# Shaping a nanobody against a bacterial dehydratase

The surface this nanobody covers, on a dehydratase from Pseudomonadota, is a helix flanked by loops. It is largely nonpolar, with a glutamate set among the hydrophobic side chains.

Target sequence: MRFTIPPDHPCLPGHFPGHPVVPGVVVLEQVMTAIASADAVPAPWRLPQVKFLAPLLPGQEAEVRIEGAAPRWRFEVRHADAVLARGEIRSAAA

Starting nanobody (VHH): DVQLQESGGGLVQAGGSLRLSCAASGSILSIITVGWWRQAPGKEREFVARIFLNIFTHLADSVKGRFTISIDSAENTLALQMNRLKPEDTAVYYCFARTAREYWGQGTQVTVSS

Backbone model:
Amino acid sequence: MRFTIPPDHPCLPGHFPGHPVVPGVVVLEQVMTAIASADAVPAPWRLPQVKFLAPLLPGQEAEVRIEGAAPRWRFEVRHADAVLARGEIRSAAA
Amino acid sequence: DVQLQESGGGLVQAGGSLRLSCAASGSILSIITVGWWRQAPGKEREFVARIFLNIFTHLADSVKGRFTISIDSAENTLALQMNRLKPEDTAVYYCFARTAREYWGQGTQVTVSS
Repeated sequence: MRFTIPPDHPCLPGHFPGHPVVPGVVVLEQVMTAIASADAVPAPWRLPQVKFLAPLLPGQEAEVRIEGAAPRWRFEVRHADAVLARGEIRSAAA
Repeated sequence: DVQLQESGGGLVQAGGSLRLSCAASGSILSIITVGWWRQAPGKEREFVARIFLNIFTHLADSVKGRFTISIDSAENTLALQMNRLKPEDTAVYYCFARTAREYWGQGTQVTVSS
């Protein structure tokens, strides 16, 4: 799944110079949307070992890559050849 | 599909308070993102607040310090507590939910008189 966060996204801070970067929680929302599009993701959720390795800027296209199936997925979020975030999502056991 | 029903709208004087509620057809704690948007006459729909994964909250800058978003798990509702209301808060308030799709309620009117 590919996504781009617009500069006027409601979860971004104001329009100050040198800011904003896309908050990690906004990136995780895109990851969860990608998983939920393909699989059931029953609550409760856990996010073990999520790491944010580099910033995503508004307007930059990112790609979400997902491996696995309920109740465990691994993800990477990439821009061009760079990994910006990776981690694991867990749902309730079946 | 998630069905959403807002309640608690009405007419209130500036400086007053209202509490909106949104009932969901399934367990609200099972919904990845829940929140509130509003639309004033002649304006585009505006983000108000949301809860992601039941723990990450975000409020729009225009309502921070005045509005509080919460989940009442016992009632299975999403709530928006609106304090120190201003005429500029006058709008139709929509509950929304996001899973694989977005779901919207019918909206509830909030009118703040001066």

Residues are numbered sequentially along each chain, not by an antibody scheme. All structures and outcomes here are computed predictions about the interface, not measurements.

At the start, binder R50 forms a salt bridge with that glutamate, target E29. Binder I32, F52, L53 and F56 together cover target V25, L28, E29, M32, W45 and L47. Binder W37, F47 and H58 meet the target loop carrying P10 and C11, while binder A100 rests on target A36. Each variant is made from the baseline, the best design so far, and all changes are to the binder.

## 1. T33->K

Binder T33, in CDR1, only grazes target E29. With lysine in its place, predicted affinity is much lower, and the baseline stands. No reliable complex emerges. Although lysine complements the glutamate's charge, it may be too long for this space.

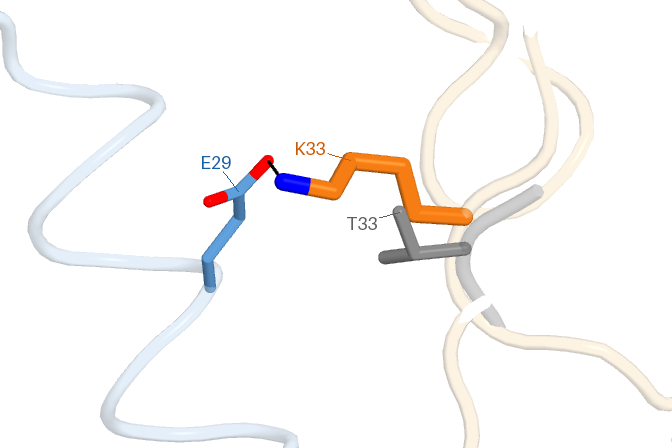
T33->K beside target E29, with the old side chain gray, the new one orange and target residues blue. Each close-up shows one of several predicted models, with close polar atoms joined by dashes; the text follows the consensus of the predictions, so the two can differ.

## 2. H58->F

In CDR2, H58 hydrogen-bonds to the backbone of target P10 and lies against target C11. Changing it to phenylalanine gives higher predicted affinity, and this variant becomes the baseline. F58 settles against target V25, while binder A100 eases off target A36. Burying nonpolar surface probably repays the lost hydrogen bond.

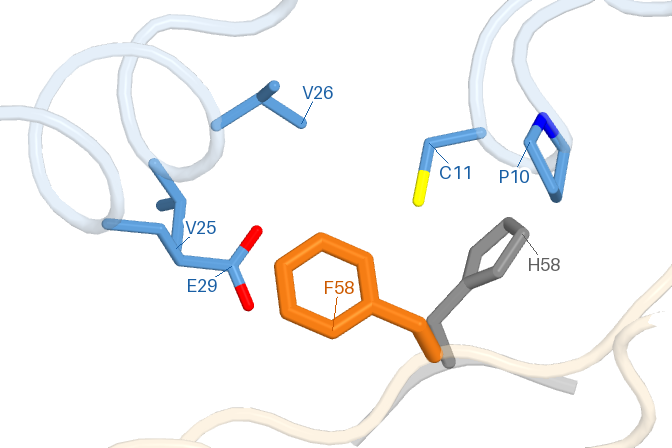
H58->F with target P10, C11, V25, V26 and E29.

## 3. L29->Y, I31->V and R50->N

Binder L29 and I31, in CDR1, brush target W45, and L29 also skims target A43. R50, in CDR2, contacts target C11 and pairs with target E29. Predicted affinity falls sharply when they become tyrosine, valine and asparagine, so none is kept.

N50 makes no lasting contact. Binder I32 and T33 pick up target E29, but binder F52 trades target L28 and M32 for C11, and binder L53 leaves target W45. The missing salt bridge is a likely cause, though it is not isolated here.

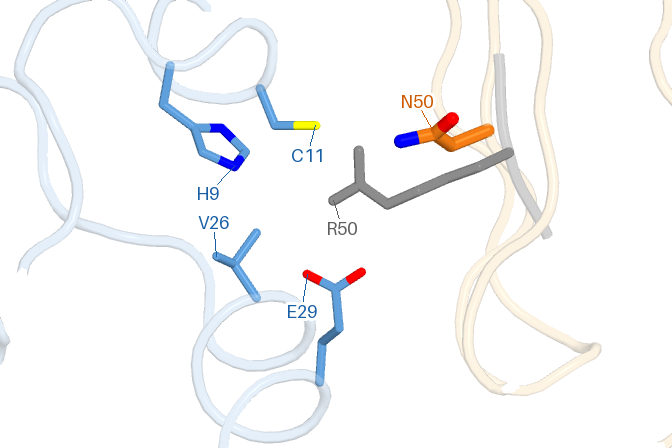
R50->N with target H9, C11, V26 and E29.

## 4. S30->N

Asparagine replaces S30, a CDR1 residue in faint contact with target A43 and W45. Predicted affinity is about the same, and the baseline keeps serine. N30 hydrogen-bonds to the backbone of target A43, a bond that may do little more than replace one to water.

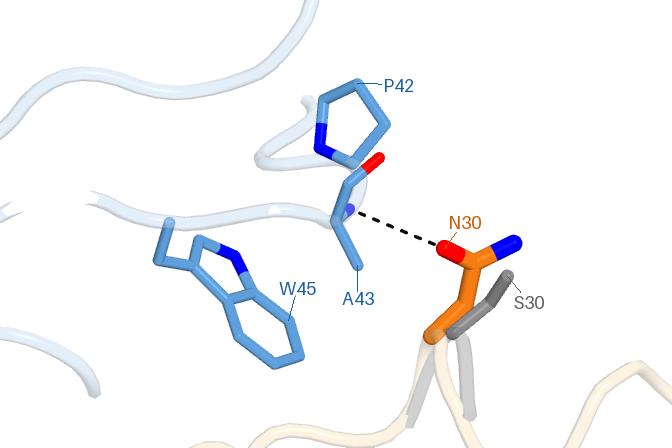
S30->N near target P42, A43 and W45.

## 5. F52->R

The ring of F52, in CDR2, spreads over target V25, L28, E29 and M32. Arginine here makes predicted affinity far lower and is discarded. The model cannot place this variant with confidence. A long, charged side chain plausibly suits this mostly hydrophobic patch poorly, despite the nearby glutamate.

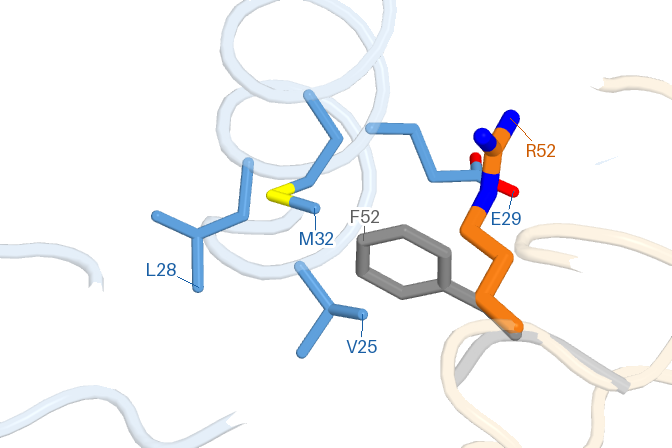
F52->R, with the variant laid onto the earlier design's pose, beside target V25, L28, E29 and M32.

## 6. F52->G, F58->Y and A100->V

This variant removes the F52 ring from the target helix, adds a hydroxyl to F58 where it meets target V25, and enlarges A100, in CDR3, which lightly touches target A36 and S37. The result is much lower predicted affinity, and the baseline holds.

The binder shifts, leaving all three new residues with only glancing contacts. Binder I32 moves from target W45 to target E29 and T33, and the binder's own T33 hydrogen-bonds to target E29. Lost aromatic packing may explain the drop, but no single change can be blamed.

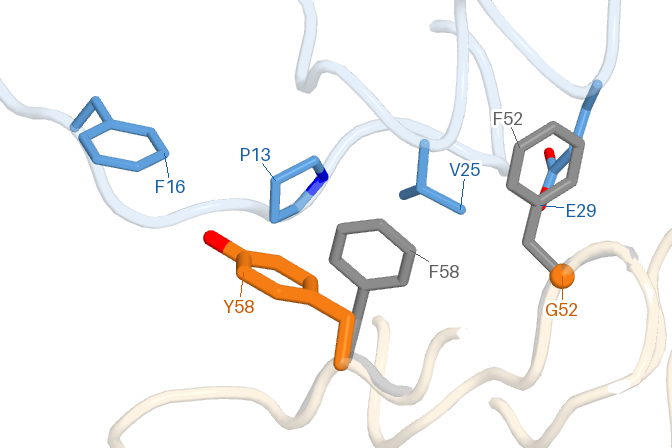
F58->Y and F52->G, with the old binder laid onto the new pose, near target P13, F16, V25 and E29.

## 7. R50->K

Lysine preserves the charge of R50, which lies against target C11 and bridges to target E29. Predicted affinity is lower, so arginine stays. K50 retains the salt bridge but loses the contact with target C11, suggesting that arginine's broad, flat end contributes shape as well as charge.

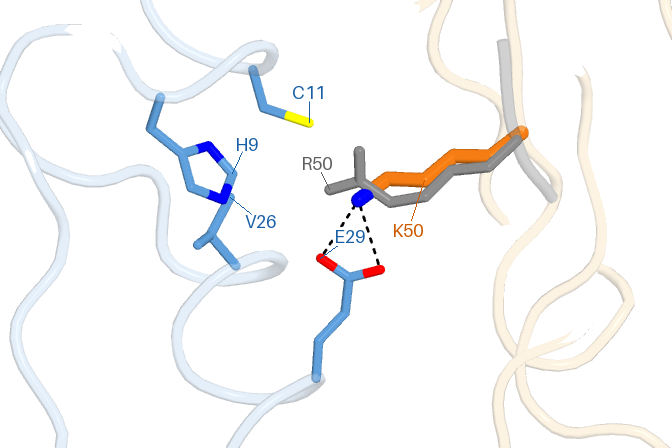
R50->K with target H9, C11, V26 and E29.

## 8. I31->S

Binder I31, in marginal contact with target W45, becomes a small, polar serine. The variant has lower predicted affinity and is set aside. S31 touches target W45 just as lightly, so the contacts do not explain the loss. Isoleucine may help support the shape of CDR1.

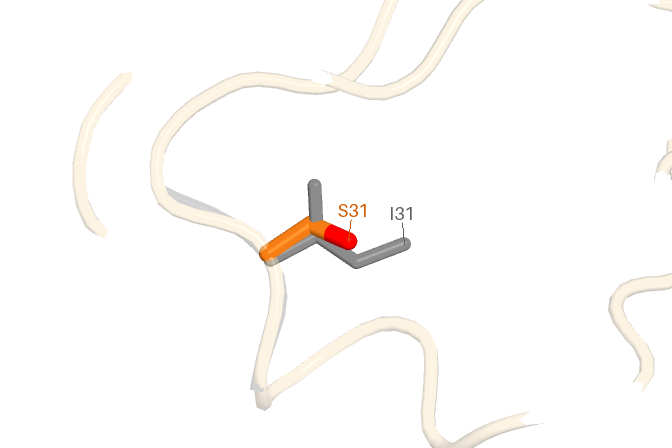
I31->S, with no target residue close enough to be drawn.

## 9. L29->G, S30->N and I31->P

Three consecutive CDR1 residues change to glycine, asparagine and proline. The originals all skim target W45, and the first two also skim target A43. Predicted affinity is far lower, leaving the baseline unchanged.

G29 has no stable contact, N30 leans on target A43 and W45, and P31 stays peripheral. Binder T33 and N54 gain contacts, but binder I32 loses target W45 and binder F52 loses target V25. Flexible glycine and rigid proline may together distort the loop.

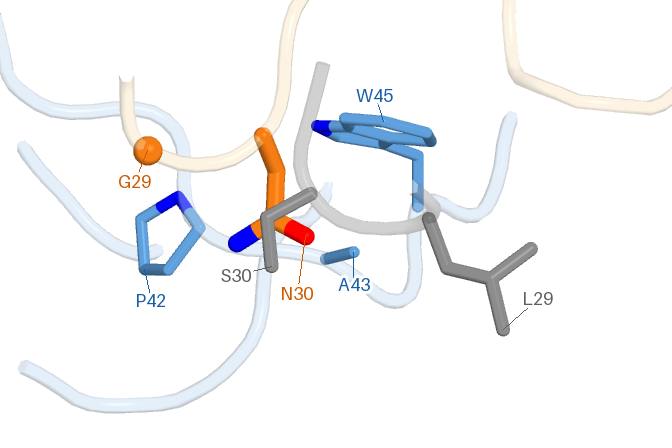
S30->N and L29->G near target P42, A43 and W45.

## 10. F52->L

Leucine offers a smaller hydrophobic side chain where F52 covers target V25, L28, E29 and M32. Predicted affinity drops steeply, and the change is rejected. L52 reaches target V25 and E29 but not L28 or M32, while binder T33 gains a hydrogen bond to target E29. In these surroundings, that bond apparently cannot make up for the lost packing.

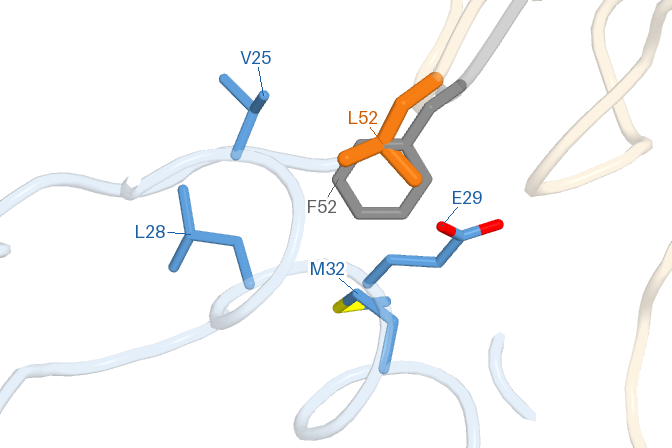
F52->L against target V25, L28, E29 and M32.

## 11. S30->N, T33->V and F52->G

Binder S30 grazes target A43 and W45, binder T33 grazes target E29, and F52 spans the target helix from V25 to M32. With asparagine, valine and glycine in their places, predicted affinity is higher. All three changes enter the baseline.

N30 meets target P42 and hydrogen-bonds to the backbone of target A43. V33 presses against target E29, which G52 scarcely reaches. Binder I32 exchanges target W45 for target E29 and T33, and binder L53 gains target V25. Neighbors thus seem to take over the ring's work. Since F52->G accompanies a large loss in variant 6 and S30->N alone is neutral, valine may be what makes this repacking favorable, but it is never tested alone.

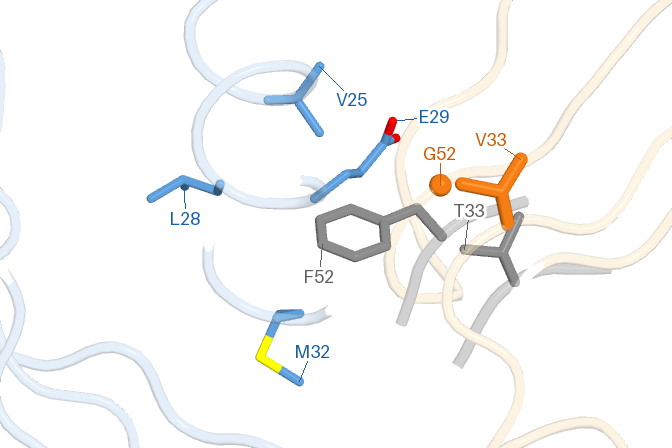
F52->G and T33->V with target V25, L28, E29 and M32.

## 12. I32->T, L53->F and A100->N

Binder I32 now covers target E29, M32 and T33; L53 covers target V25, E29, M32 and W45; and A100 sits on target A36 and S37. Substituting threonine, phenylalanine and asparagine yields much lower predicted affinity, and the baseline remains. No dependable binding arrangement is found. Added polarity or bulk could upset the fit along the helix, though the effects cannot be separated.

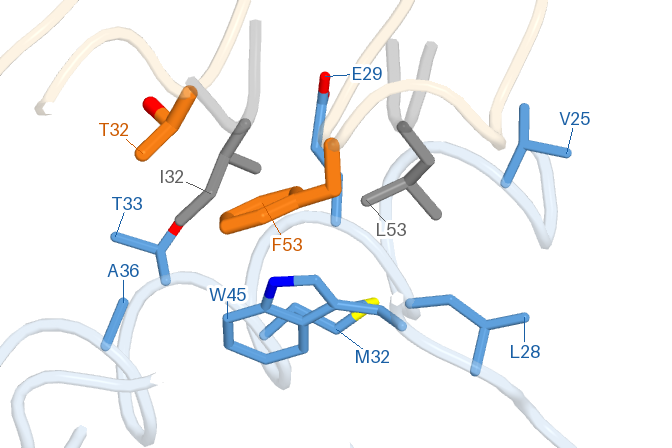
L53->F and I32->T with target V25, L28, E29, M32, T33, A36 and W45.

## 13. R50->L

Here leucine replaces R50, which still touches target C11 and pairs with target E29. Predicted affinity is far lower, and arginine is retained. The variant's placement is uncertain. Together with the lysine and asparagine variants, this suggests that the glutamate needs a positive partner at this position.

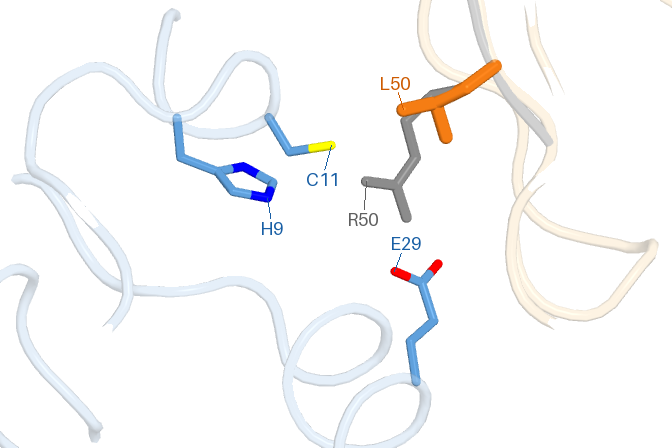
R50->L, with the variant laid onto the earlier design's pose, near target H9, C11 and E29.

## 14. A100->V

A100, resting on target A36 and S37, grows to valine. This leaves predicted affinity essentially unchanged, so alanine stays. V100 contacts the same residues, while binder L53 swaps target V25 for L28 and binder N30 slips off target P42. The extra bulk seems to bring no net benefit.

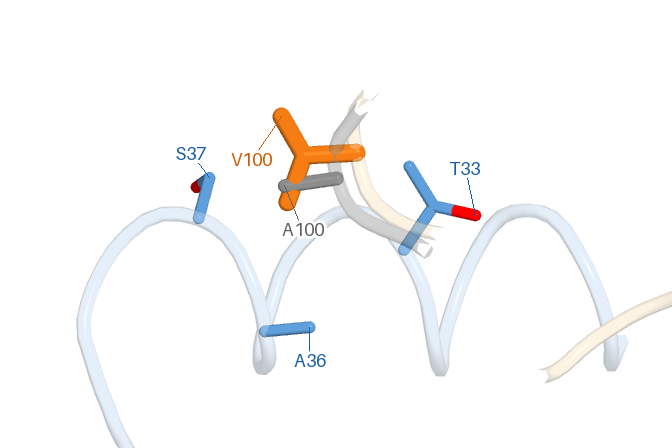
A100->V beside target T33, A36 and S37.

## 15. R101->G

R101, in CDR3, has no persistent contact with the target. When it becomes glycine, predicted affinity holds about level, and the baseline is kept. G101 makes no lasting contact either, consistent with a position outside the interface.

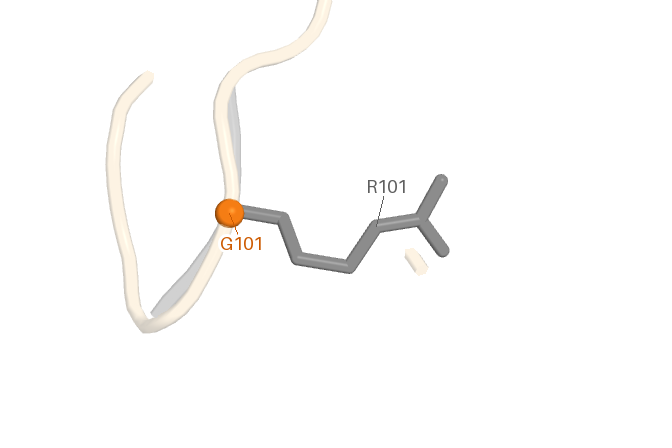
R101->G, with no target residue near enough to be shown.

## 16. N30->D, I32->P and R98->K

Binder N30 engages target P42 and A43, I32 lies on target E29, M32 and T33, and R98, in CDR3, forms its own salt bridge with target E29. Aspartate, proline and lysine at these sites give much lower predicted affinity and are not carried forward.

D30 keeps the asparagine's contacts, but P32 loses target E29, and K98 gives up the salt bridge, only brushing target T33. Binder L53 and N54 rearrange their contacts, and binder A100 leaves target A36. Poorer enclosure of the glutamate is a plausible shared cause.

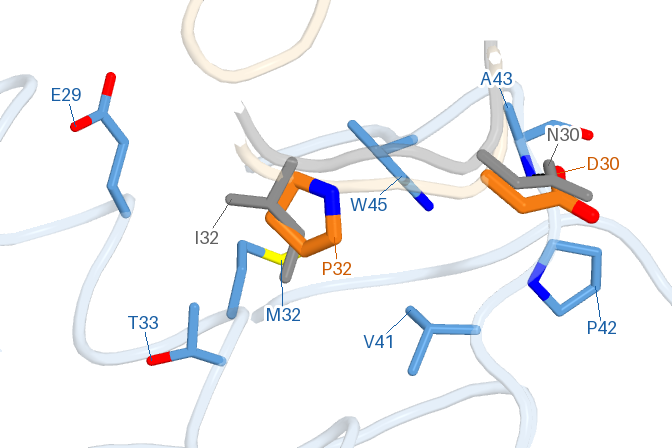
I32->P and N30->D with target E29, M32, T33, V41, P42, A43 and W45.

## 17. F56->W

F56, in CDR2, lies against target V25. With the larger tryptophan, predicted affinity is much lower, so phenylalanine remains. W56 still meets target V25, but binder N30 loses target P42 and A43, and binder A100 loses target A36. The bigger ring may tilt the binder enough to loosen these distant contacts.

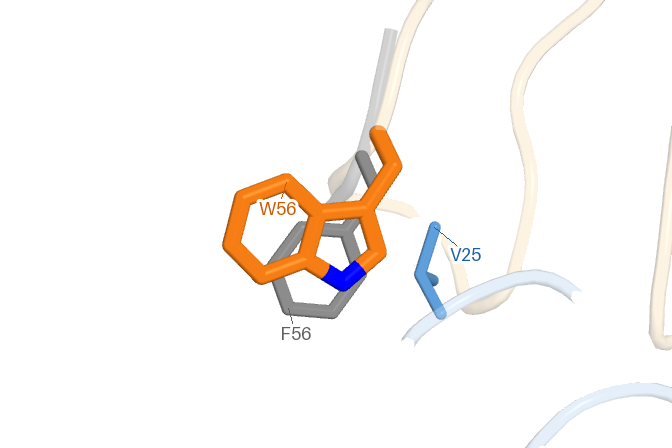
F56->W beside target V25.

## 18. L29->Y, N54->V and R98->K

Binder L29 and the CDR2 residue N54 both skim target A43 and W45, while R98 pairs with target E29. Changing them to tyrosine, valine and lysine lowers predicted affinity greatly, and the baseline stands. The modelled complex is too uncertain to show contacts. R98->K also appears in variant 16, which casts suspicion on it without isolating it.

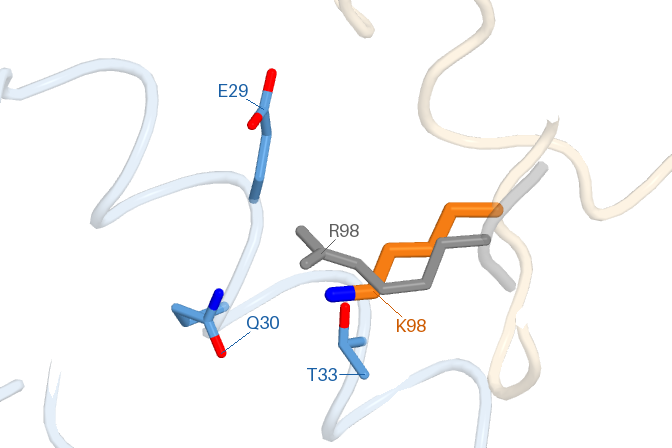
R98->K with target E29, Q30 and T33.

## 19. V33->R

Arginine takes the place of V33, which sits against target E29. Predicted affinity is far lower, and valine is kept. No convincing pose results. As with lysine in variant 1, the likely difficulty is fitting a long, charged side chain into a compact site.

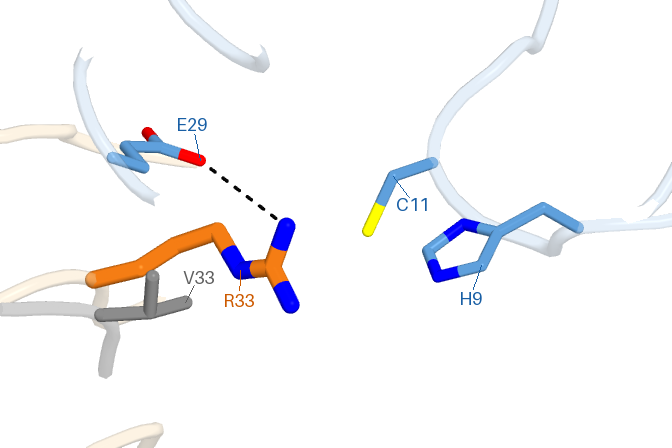
V33->R near target H9, C11 and E29.

## The resulting design

Variant 11 is the best overall. It carries S30->N, T33->V, F52->G and H58->F, its interface is modelled with confidence, and its predicted affinity is much higher than that of the starting nanobody.

Final sequence: DVQLQESGGGLVQAGGSLRLSCAASGSILNIIVVGWWRQAPGKEREFVARIGLNIFTFLADSVKGRFTISIDSAENTLALQMNRLKPEDTAVYYCFARTAREYWGQGTQVTVSS

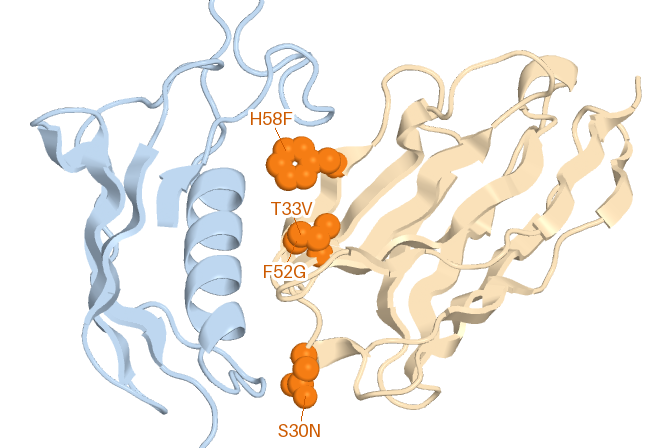
The whole final complex, with the target pale blue, the binder pale orange and side chains that differ from the start as orange spheres.

## What this target wants from a binder

The predictions favor a binder that pairs target E29 with arginines and surrounds it with nonpolar side chains. Binder R50 and R98 supply the charge, with the more direct evidence for R50. Aliphatic I32, V33 and L53 on the binder cover the helix, and phenylalanines at binder positions 56 and 58 cover target V25. Binder position 52 depends on its neighbors: phenylalanine beats leucine and arginine in the earlier setting, while glycine is favored in combination with N30 and V33.

At the edges, binder N30 reaches the backbone of target A43, position 100 accepts alanine or valine, and position 101 tolerates glycine. The predictions argue against long cationic side chains at binder positions 33 and 52, replacing R50, tryptophan at 56 and serine at 31. Combinations that put proline into CDR1 also fare poorly.